Client: My target is a protein containing an ArsR-type helix-turn-helix domain. Its sequence is: MLSPLTFFKCLAEDTRLKSLLLISLHKELCVCDLQSALQLSQPKVSRHLADLRKCNLLSDERRGKWVYYRLHPELPAWAQEIIATAARHNSEFLAGCQQQLTACSSCES

My starting binder is a nanobody: QLQLVESGGGLVQAGGSMRLSCAASRNFDFFIMGWHRQAPGKQRELVAKILGEFAVYADSVKGRFTISRDNTKNTVYLQMNSLKVEDTAVYYCAAFDRPDRRWYWGQGTQVTVSS

The predicted pose of the binder on its target:
Amino acid sequence: MLSPLTFFKCLAEDTRLKSLLLISLHKELCVCDLQSALQLSQPKVSRHLADLRKCNLLSDERRGKWVYYRLHPELPAWAQEIIATAARHNSEFLAGCQQQLTACSSCES
Amino acid sequence: QLQLVESGGGLVQAGGSMRLSCAASRNFDFFIMGWHRQAPGKQRELVAKILGEFAVYADSVKGRFTISRDNTKNTVYLQMNSLKVEDTAVYYCAAFDRPDRRWYWGQGTQVTVSS
């Protein structure tokens, strides 16, 4: 079960927080989207996404050669509300990531 | 398959306004939707694009044009204000399908700005 302590501890890191908020705003993102948005290498992004999965904050699905991430479908309502509120009210925190994400017209590697 | 149909183009005087519409044949929640334009003898260029509620504009149109979407109608809009003669072009609706890494284009609609 997701406790509030586990939830906040898992999100007390810049890359994990940005990843989770971006995925919330866009419903799902592939690893290549997050590489572009965060300007990090694939191994570093994959490490942070694995940490978020261990916290039960994300789920993943492979589609062809790409892995797609979304918010965990069993997230409790209180956690979903916190994530949505944070994403909606902190656009400046995400602005650079959003710009990089939309500048990429493809998820090619 | 995704089909895109533009409408709303035509003739307008400089300083005027016009709204373009792009109807999609199905839901486009996960597409990067956008408008591109091509003036005679020039290369097609990005005008605006939107993913979710985050929009990006070309410098030449920033502050004058607004891209928006209505997901319940599967429609993307381009509101063009303070039109200039140099905005004259064929305007294309475009969608980028991130899962398939594929572009889809509409047929284009002519916008002519007269002085």

Where on the target does it sit?

Consultant: The site takes in the target's helical residues His26, Asp33, Gln98, Gln99, Leu101 and Thr102, and its loop residues Glu28, Ser105 and Cys107. Numbering runs sequentially along each chain, with no antibody scheme. All structures and binding effects here are computed, and none has been tested experimentally.

Client: The binder's Phe28, in CDR1, has no lasting contact with the target. Is leucine in place of Phe28 a help, a hindrance, or neither?

Consultant: A predicted hindrance relative to the parent, meaning the best design so far. The mutant cannot be placed reliably on the target. Contacts don't explain this, though the ring may support the loop's shape.

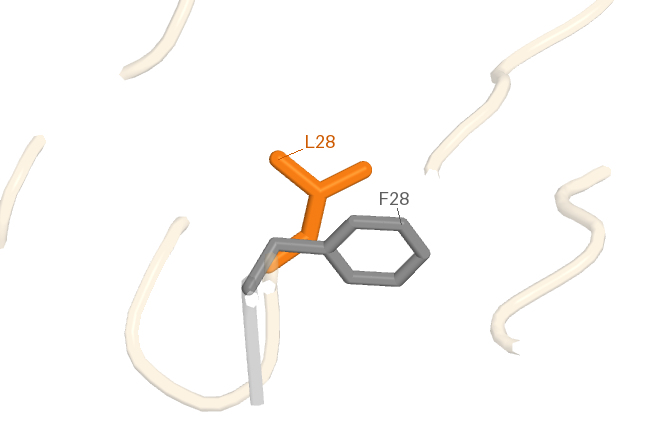
Leucine in place of Phe28, old side chain gray and new orange, with no target residue (blue in other close-ups) near enough to draw. Throughout, dashed lines are the polar contacts of just the one model drawn; only those that persist from model to model count as bonds in the text.

Client: Arg101 in CDR3 hydrogen-bonds to the backbone of the target's Cys107. Relative to the parent, is the mutant with alanine in place of Arg101 tighter or looser?

Consultant: Looser, by prediction, with no dependable pose. Alanine's methyl group cannot make that bond, which may be part of the cost.

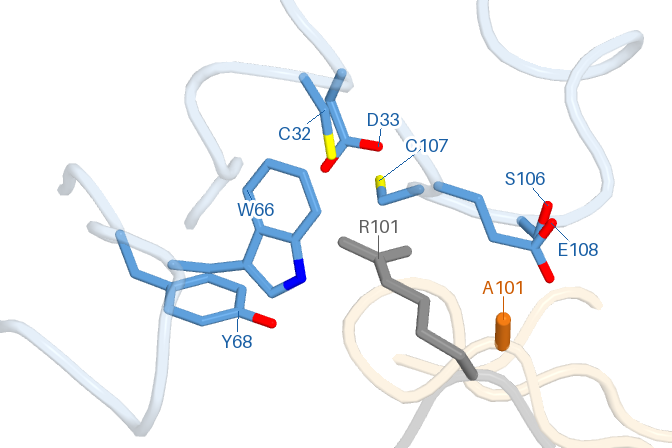
Alanine in place of Arg101, with target residues including Asp33, Trp66, Tyr68 and Cys107.

Client: With that same bond at stake, does glutamate in place of Arg101 give a stronger binder?

Consultant: No, it is predicted to bind about as well, and the parent stays. Glutamate finds no regular partner on the target, so the bond seems dispensable in this parent. Perhaps a long polar side chain suits the loop better than alanine does.

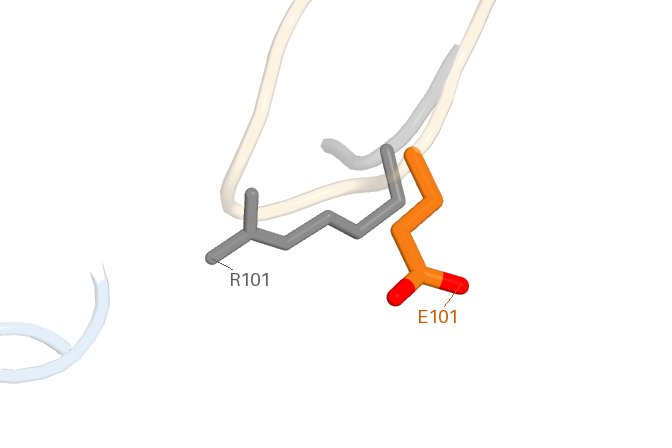
Glutamate in place of Arg101, with no target residue near enough to draw.

Client: The binder's Arg98 forms a salt bridge with the target's Asp33. Does tyrosine in place of Arg98, together with phenylalanine in place of Arg101, make a better binder?

Consultant: No, a worse one in the predictions, and its placement is uncertain. Neutral rings cannot reproduce a salt bridge, but neither mutation can be blamed alone.

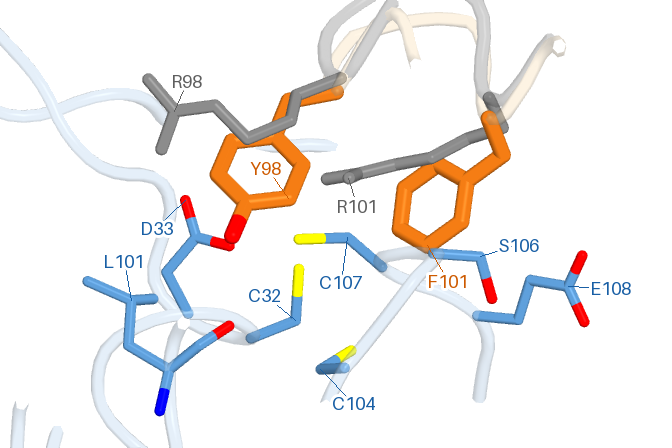
Tyrosine in place of Arg98 and phenylalanine in place of Arg101, with target residues including Asp33 and Cys107.

Client: Leu51 in CDR2 rests against the target's His26, Leu101 and Thr102. Your verdict on valine in place of Leu51: tighter, looser, or the same?

Consultant: Looser, as modeled, with no clear binding position. Valine is also hydrophobic, but it is shorter and probably cannot span those three residues.

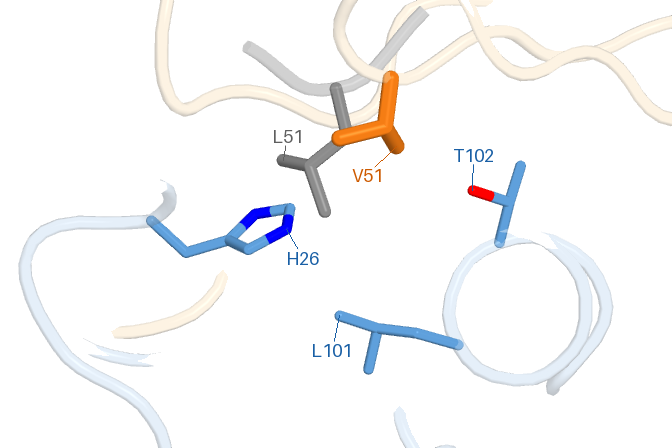
Valine in place of Leu51, with the target's His26, Leu101 and Thr102.

Client: Next door, the binder's Gly52 only grazes the target's His26. Would you call isoleucine in place of Gly52 a help, a hindrance, or neither?

Consultant: A predicted help, and this mutant becomes the parent. Isoleucine lies against His26, and the pose shifts. The binder's Phe30, Ile32 and Lys49 gain packing against the target's His26, Glu108 and Ala103, respectively. Lys49 stops packing against the target's Thr102, the binder's Phe96 leaves the target's Ser105, and the Arg98 salt bridge breaks. The benefit could come from the added side chain or from the rearrangement.

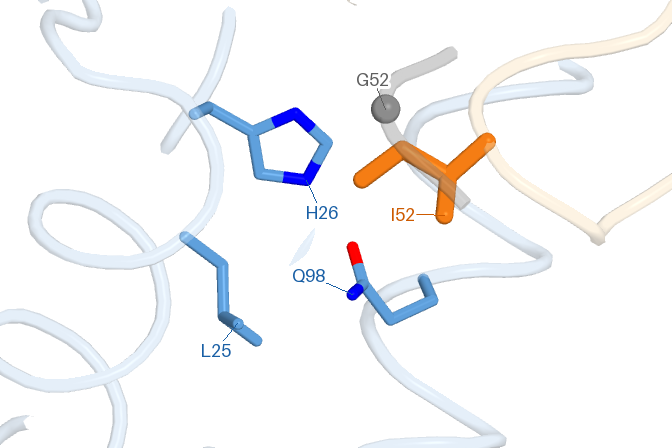
Isoleucine in place of Gly52, with the target's Leu25, His26 and Gln98.

Client: The binder's Lys49 now has three target partners: a hydrogen bond to Thr102's backbone, packing with Ala103 and a salt bridge with Glu108. Is binding tighter or looser with aspartate in place of Lys49?

Consultant: Far looser, by prediction, and no trustworthy pose emerges. Aspartate is short, cannot donate that hydrogen bond, and would likely repel Glu108.

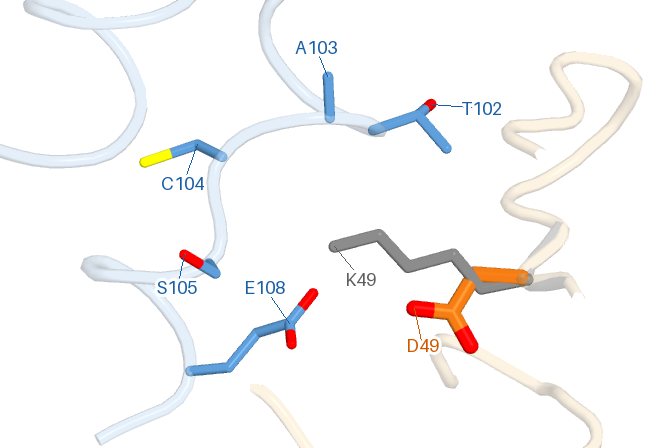
Aspartate in place of Lys49, with target residues including Thr102, Ala103 and Glu108.

Client: Phe96 in CDR3 now leans on the target's Glu108. Is the mutant with isoleucine in place of Phe96 a stronger binder?

Consultant: No, it is expected to be much weaker, and its position is unresolved. A branched side chain probably cannot replace the ring's broad, flat surface.

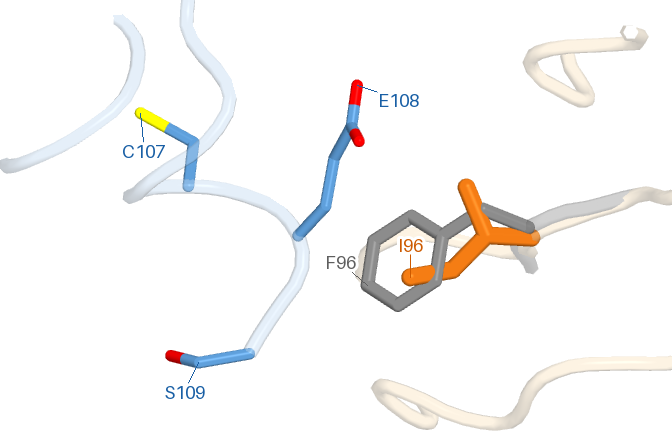
Isoleucine in place of Phe96, with the target's Cys107, Glu108 and Ser109.

Client: In CDR2, Phe54 touches the target's Ala95, Gln98 and Thr102, while Ala55's backbone hydrogen-bonds to the target's Gln99. Do tyrosine in place of Phe54 and proline in place of Ala55 improve the binder?

Consultant: Yes, they are predicted to, and both carry forward. Tyr54 still touches Ala95 and Gln98, and makes a backbone hydrogen bond to Thr102. Pro55 keeps the bond to Gln99, and the binder's Lys49 regains its packing with Thr102. Proline may stiffen the backbone in a useful shape, but the two mutations' effects cannot be separated.

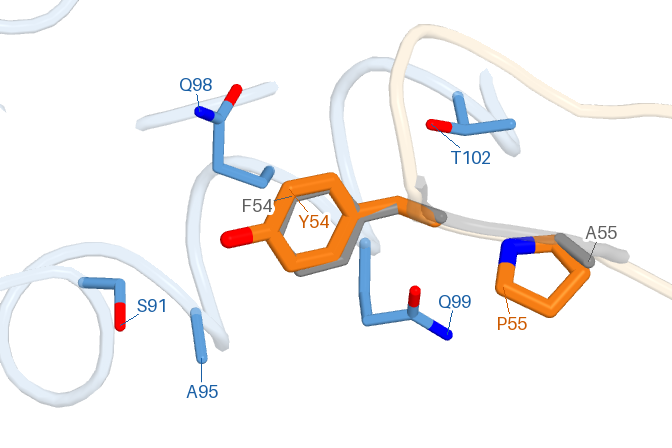
Tyrosine in place of Phe54 and proline in place of Ala55, with target residues including Ala95, Gln98, Gln99 and Thr102.

Client: Pro99 in CDR3 just brushes the target's Glu28, Arg63 and Tyr68. Your verdict on serine in place of Pro99: tighter, looser, or the same?

Consultant: Tighter, as computed, making this the new parent. Serine hydrogen-bonds to Glu28. Unlike proline, it offers a hydroxyl and a backbone NH, which plausibly suit this polar patch.

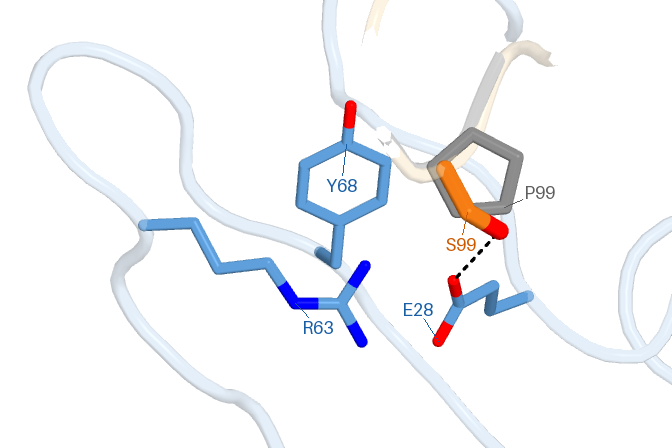
Serine in place of Pro99, with the target's Glu28, Arg63 and Tyr68.

Client: The binder's Phe28 still has no stable target contact. In this parent, does leucine in place of Phe28 help, hinder, or do neither?

Consultant: It is predicted to hinder greatly, again leaving the pose in doubt. With no direct contact to lose, a structural role within the nanobody is my best guess.

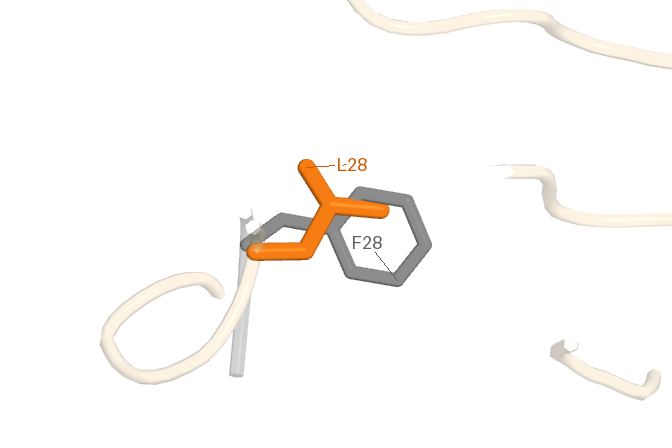
Leucine in place of Phe28, with no target residue close enough to show.

Client: The binder's Arg101 now lies against the target's Trp66 and hydrogen-bonds to its Tyr68 and the backbone of its Cys107. Is the mutant with lysine in place of Arg101 tighter or looser than the parent?

Consultant: Far looser in the predictions, with no reliable placement. Charge alone seems insufficient, as lysine lacks arginine's flat guanidinium group with its several donor nitrogens. The position has more partners than when glutamate is tried in the starting design, which may make it more demanding.

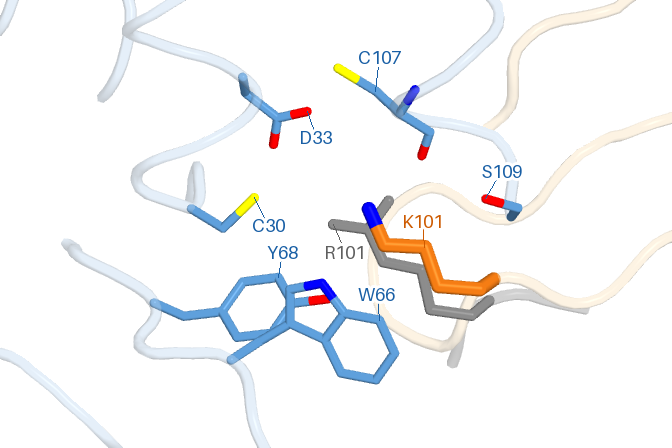
Lysine in place of Arg101, with target residues including Asp33, Trp66, Tyr68 and Cys107.

Client: Phe30 in CDR1 sits against the target's His26 and Lys27. Does proline in place of Phe30 give a stronger binder?

Consultant: No, a much weaker one is predicted. Proline holds no consistent contact with the target. Losing the ring probably costs packing, and proline may also distort the loop.

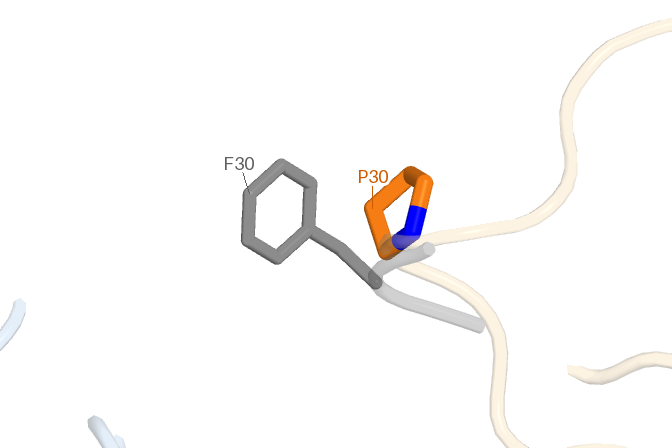
Proline in place of Phe30, with no target residue within drawing range.

Client: Back to the binder's Arg101 and its target partners Trp66, Tyr68 and Cys107. Does valine in place of Arg101 make a better binder?

Consultant: No, a far worse one as modeled, without a convincing pose. Valine presumably lacks both the reach and the hydrogen-bonding groups to engage them.

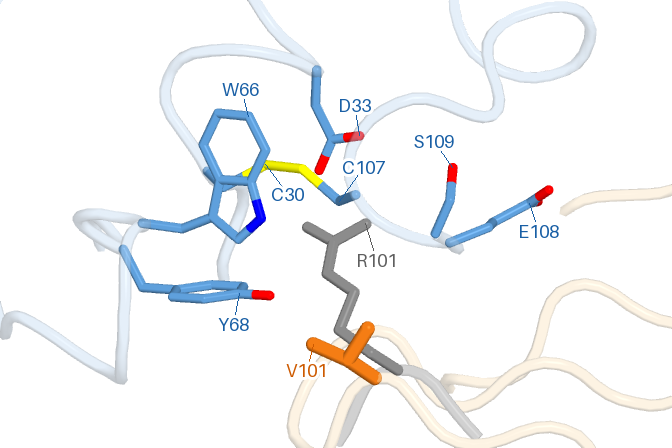
Valine in place of Arg101, with target residues including Trp66, Tyr68 and Cys107.

Client: And glutamate in place of Phe30, the binder's ring beside the target's His26 and Lys27: tighter, looser, or the same?

Consultant: Far looser, by prediction, and the mutant has no well-defined position. An acid might seem a good match for Lys27, but both substitutions here suggest that the ring's packing matters more.

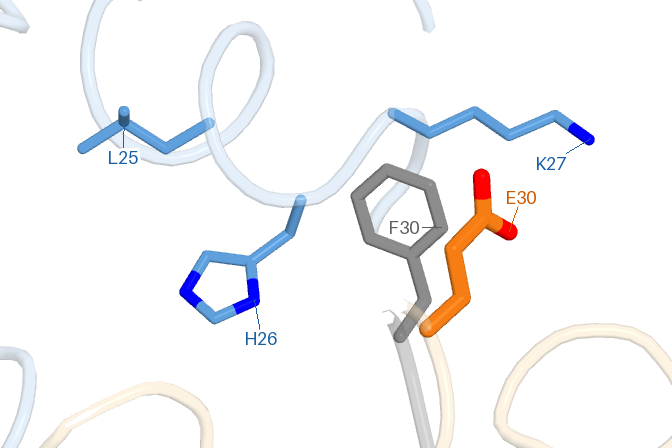
Glutamate in place of Phe30, with the target's Leu25, His26 and Lys27.

Client: The binder's Phe96 now contacts the target's Cys107 as well as its Glu108. In this parent, is isoleucine in place of Phe96 a help, a hindrance, or neither?

Consultant: A large predicted hindrance. The nanobody takes a different pose, with isoleucine against the target's Thr102. The same loss in two parents suggests that the ring helps seat the binder on this target loop.

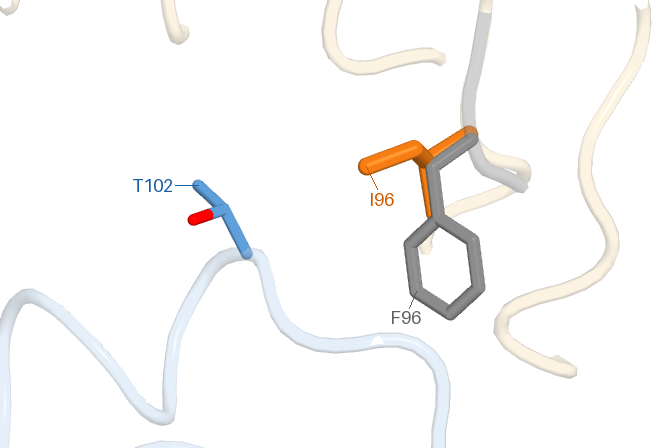
Isoleucine in place of Phe96, with the target's Thr102.

Client: The binder's Ile52 rests on the target's His26. Is binding tighter or looser with glycine in place of Ile52, restoring the original residue?

Consultant: Tighter, as computed, and this mutant becomes the parent. Glycine makes no persistent target contact, and the binder's Ile32 loses touch with the target's Glu108, so contacts don't explain the gain. Isoleucine's value seems to depend on context; with Tyr54 and Pro55 nearby, the loop may prefer glycine's flexibility.

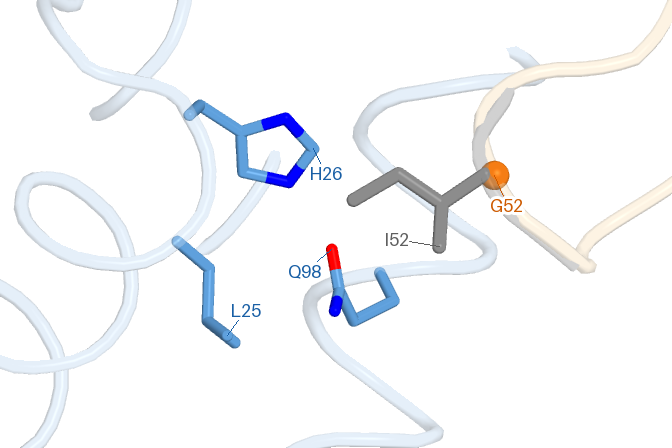
Glycine in place of Ile52, with the target's Leu25, His26 and Gln98.

Client: The binder's Tyr54 covers the target's Ala95, Gln98 and Gln99 and has a backbone hydrogen bond to its Thr102. Asp100 in CDR3 scarcely reaches the target's Tyr68. Is the mutant with glycine in place of Tyr54 and asparagine in place of Asp100 stronger?

Consultant: No, it is expected to bind far more weakly, and it cannot be positioned with confidence. Stripping the ring from the target's helix is a likely cause, though the asparagine may contribute too.

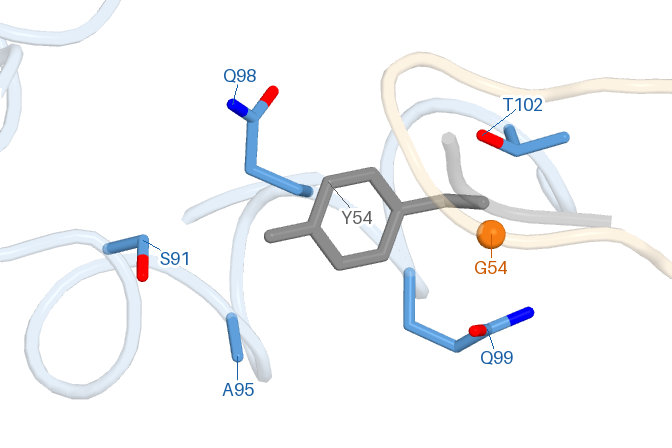
Glycine in place of Tyr54, with target residues including Ala95, Gln98, Gln99 and Thr102.

Client: Which design comes out best overall?

Consultant: The current parent, predicted to bind far better than the start. It carries tyrosine in place of Phe54, proline in place of Ala55 and serine in place of Pro99, with position 52 back to glycine: QLQLVESGGGLVQAGGSMRLSCAASRNFDFFIMGWHRQAPGKQRELVAKILGEYPVYADSVKGRFTISRDNTKNTVYLQMNSLKVEDTAVYYCAAFDRSDRRWYWGQGTQVTVSS

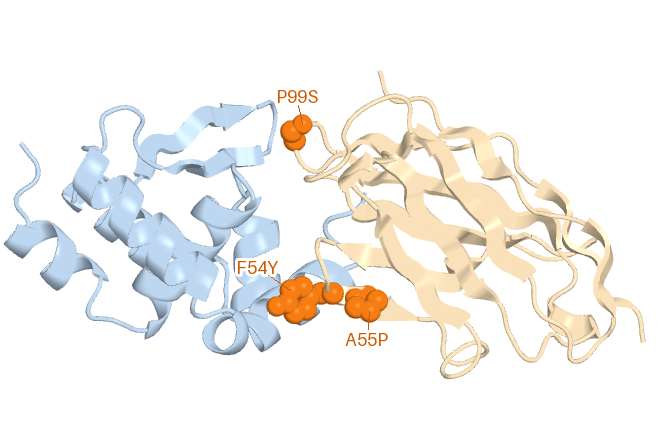
The whole final complex, target pale blue and binder pale orange, with side chains that differ from the start as orange spheres.

Client: So what does this target want from a binder?

Consultant: The predictions favor large side chains for packing. The binder's Phe30 covers the target's His26 and Lys27, and its Leu51 spans the target's His26, Leu101 and Thr102. Its Tyr54, paired with Pro55, lies along the target helix around Gln98 and Gln99. Its Phe96 and Trp103 both press against the target's Glu108.

They also favor specific polar groups. The binder's Lys49 reaches the target's Thr102 backbone and Glu108. Its Arg101 ends up in a salt bridge with the target's Asp33 while engaging the target's Trp66, Tyr68 and Cys107. Its Arg98 hydrogen-bonds to the target's His26 and Tyr68, and its small, polar Ser99 makes backbone hydrogen bonds to the target's Arg63 and Tyr68 in the final model.

On the binder, the predictions argue against reversing the charge at 49, shortening Leu51, giving up the rings at 30, 96 and probably 54, or replacing Arg101 in the developed interface, even with lysine. They also favor keeping Phe28, although it has no steady hold on the target.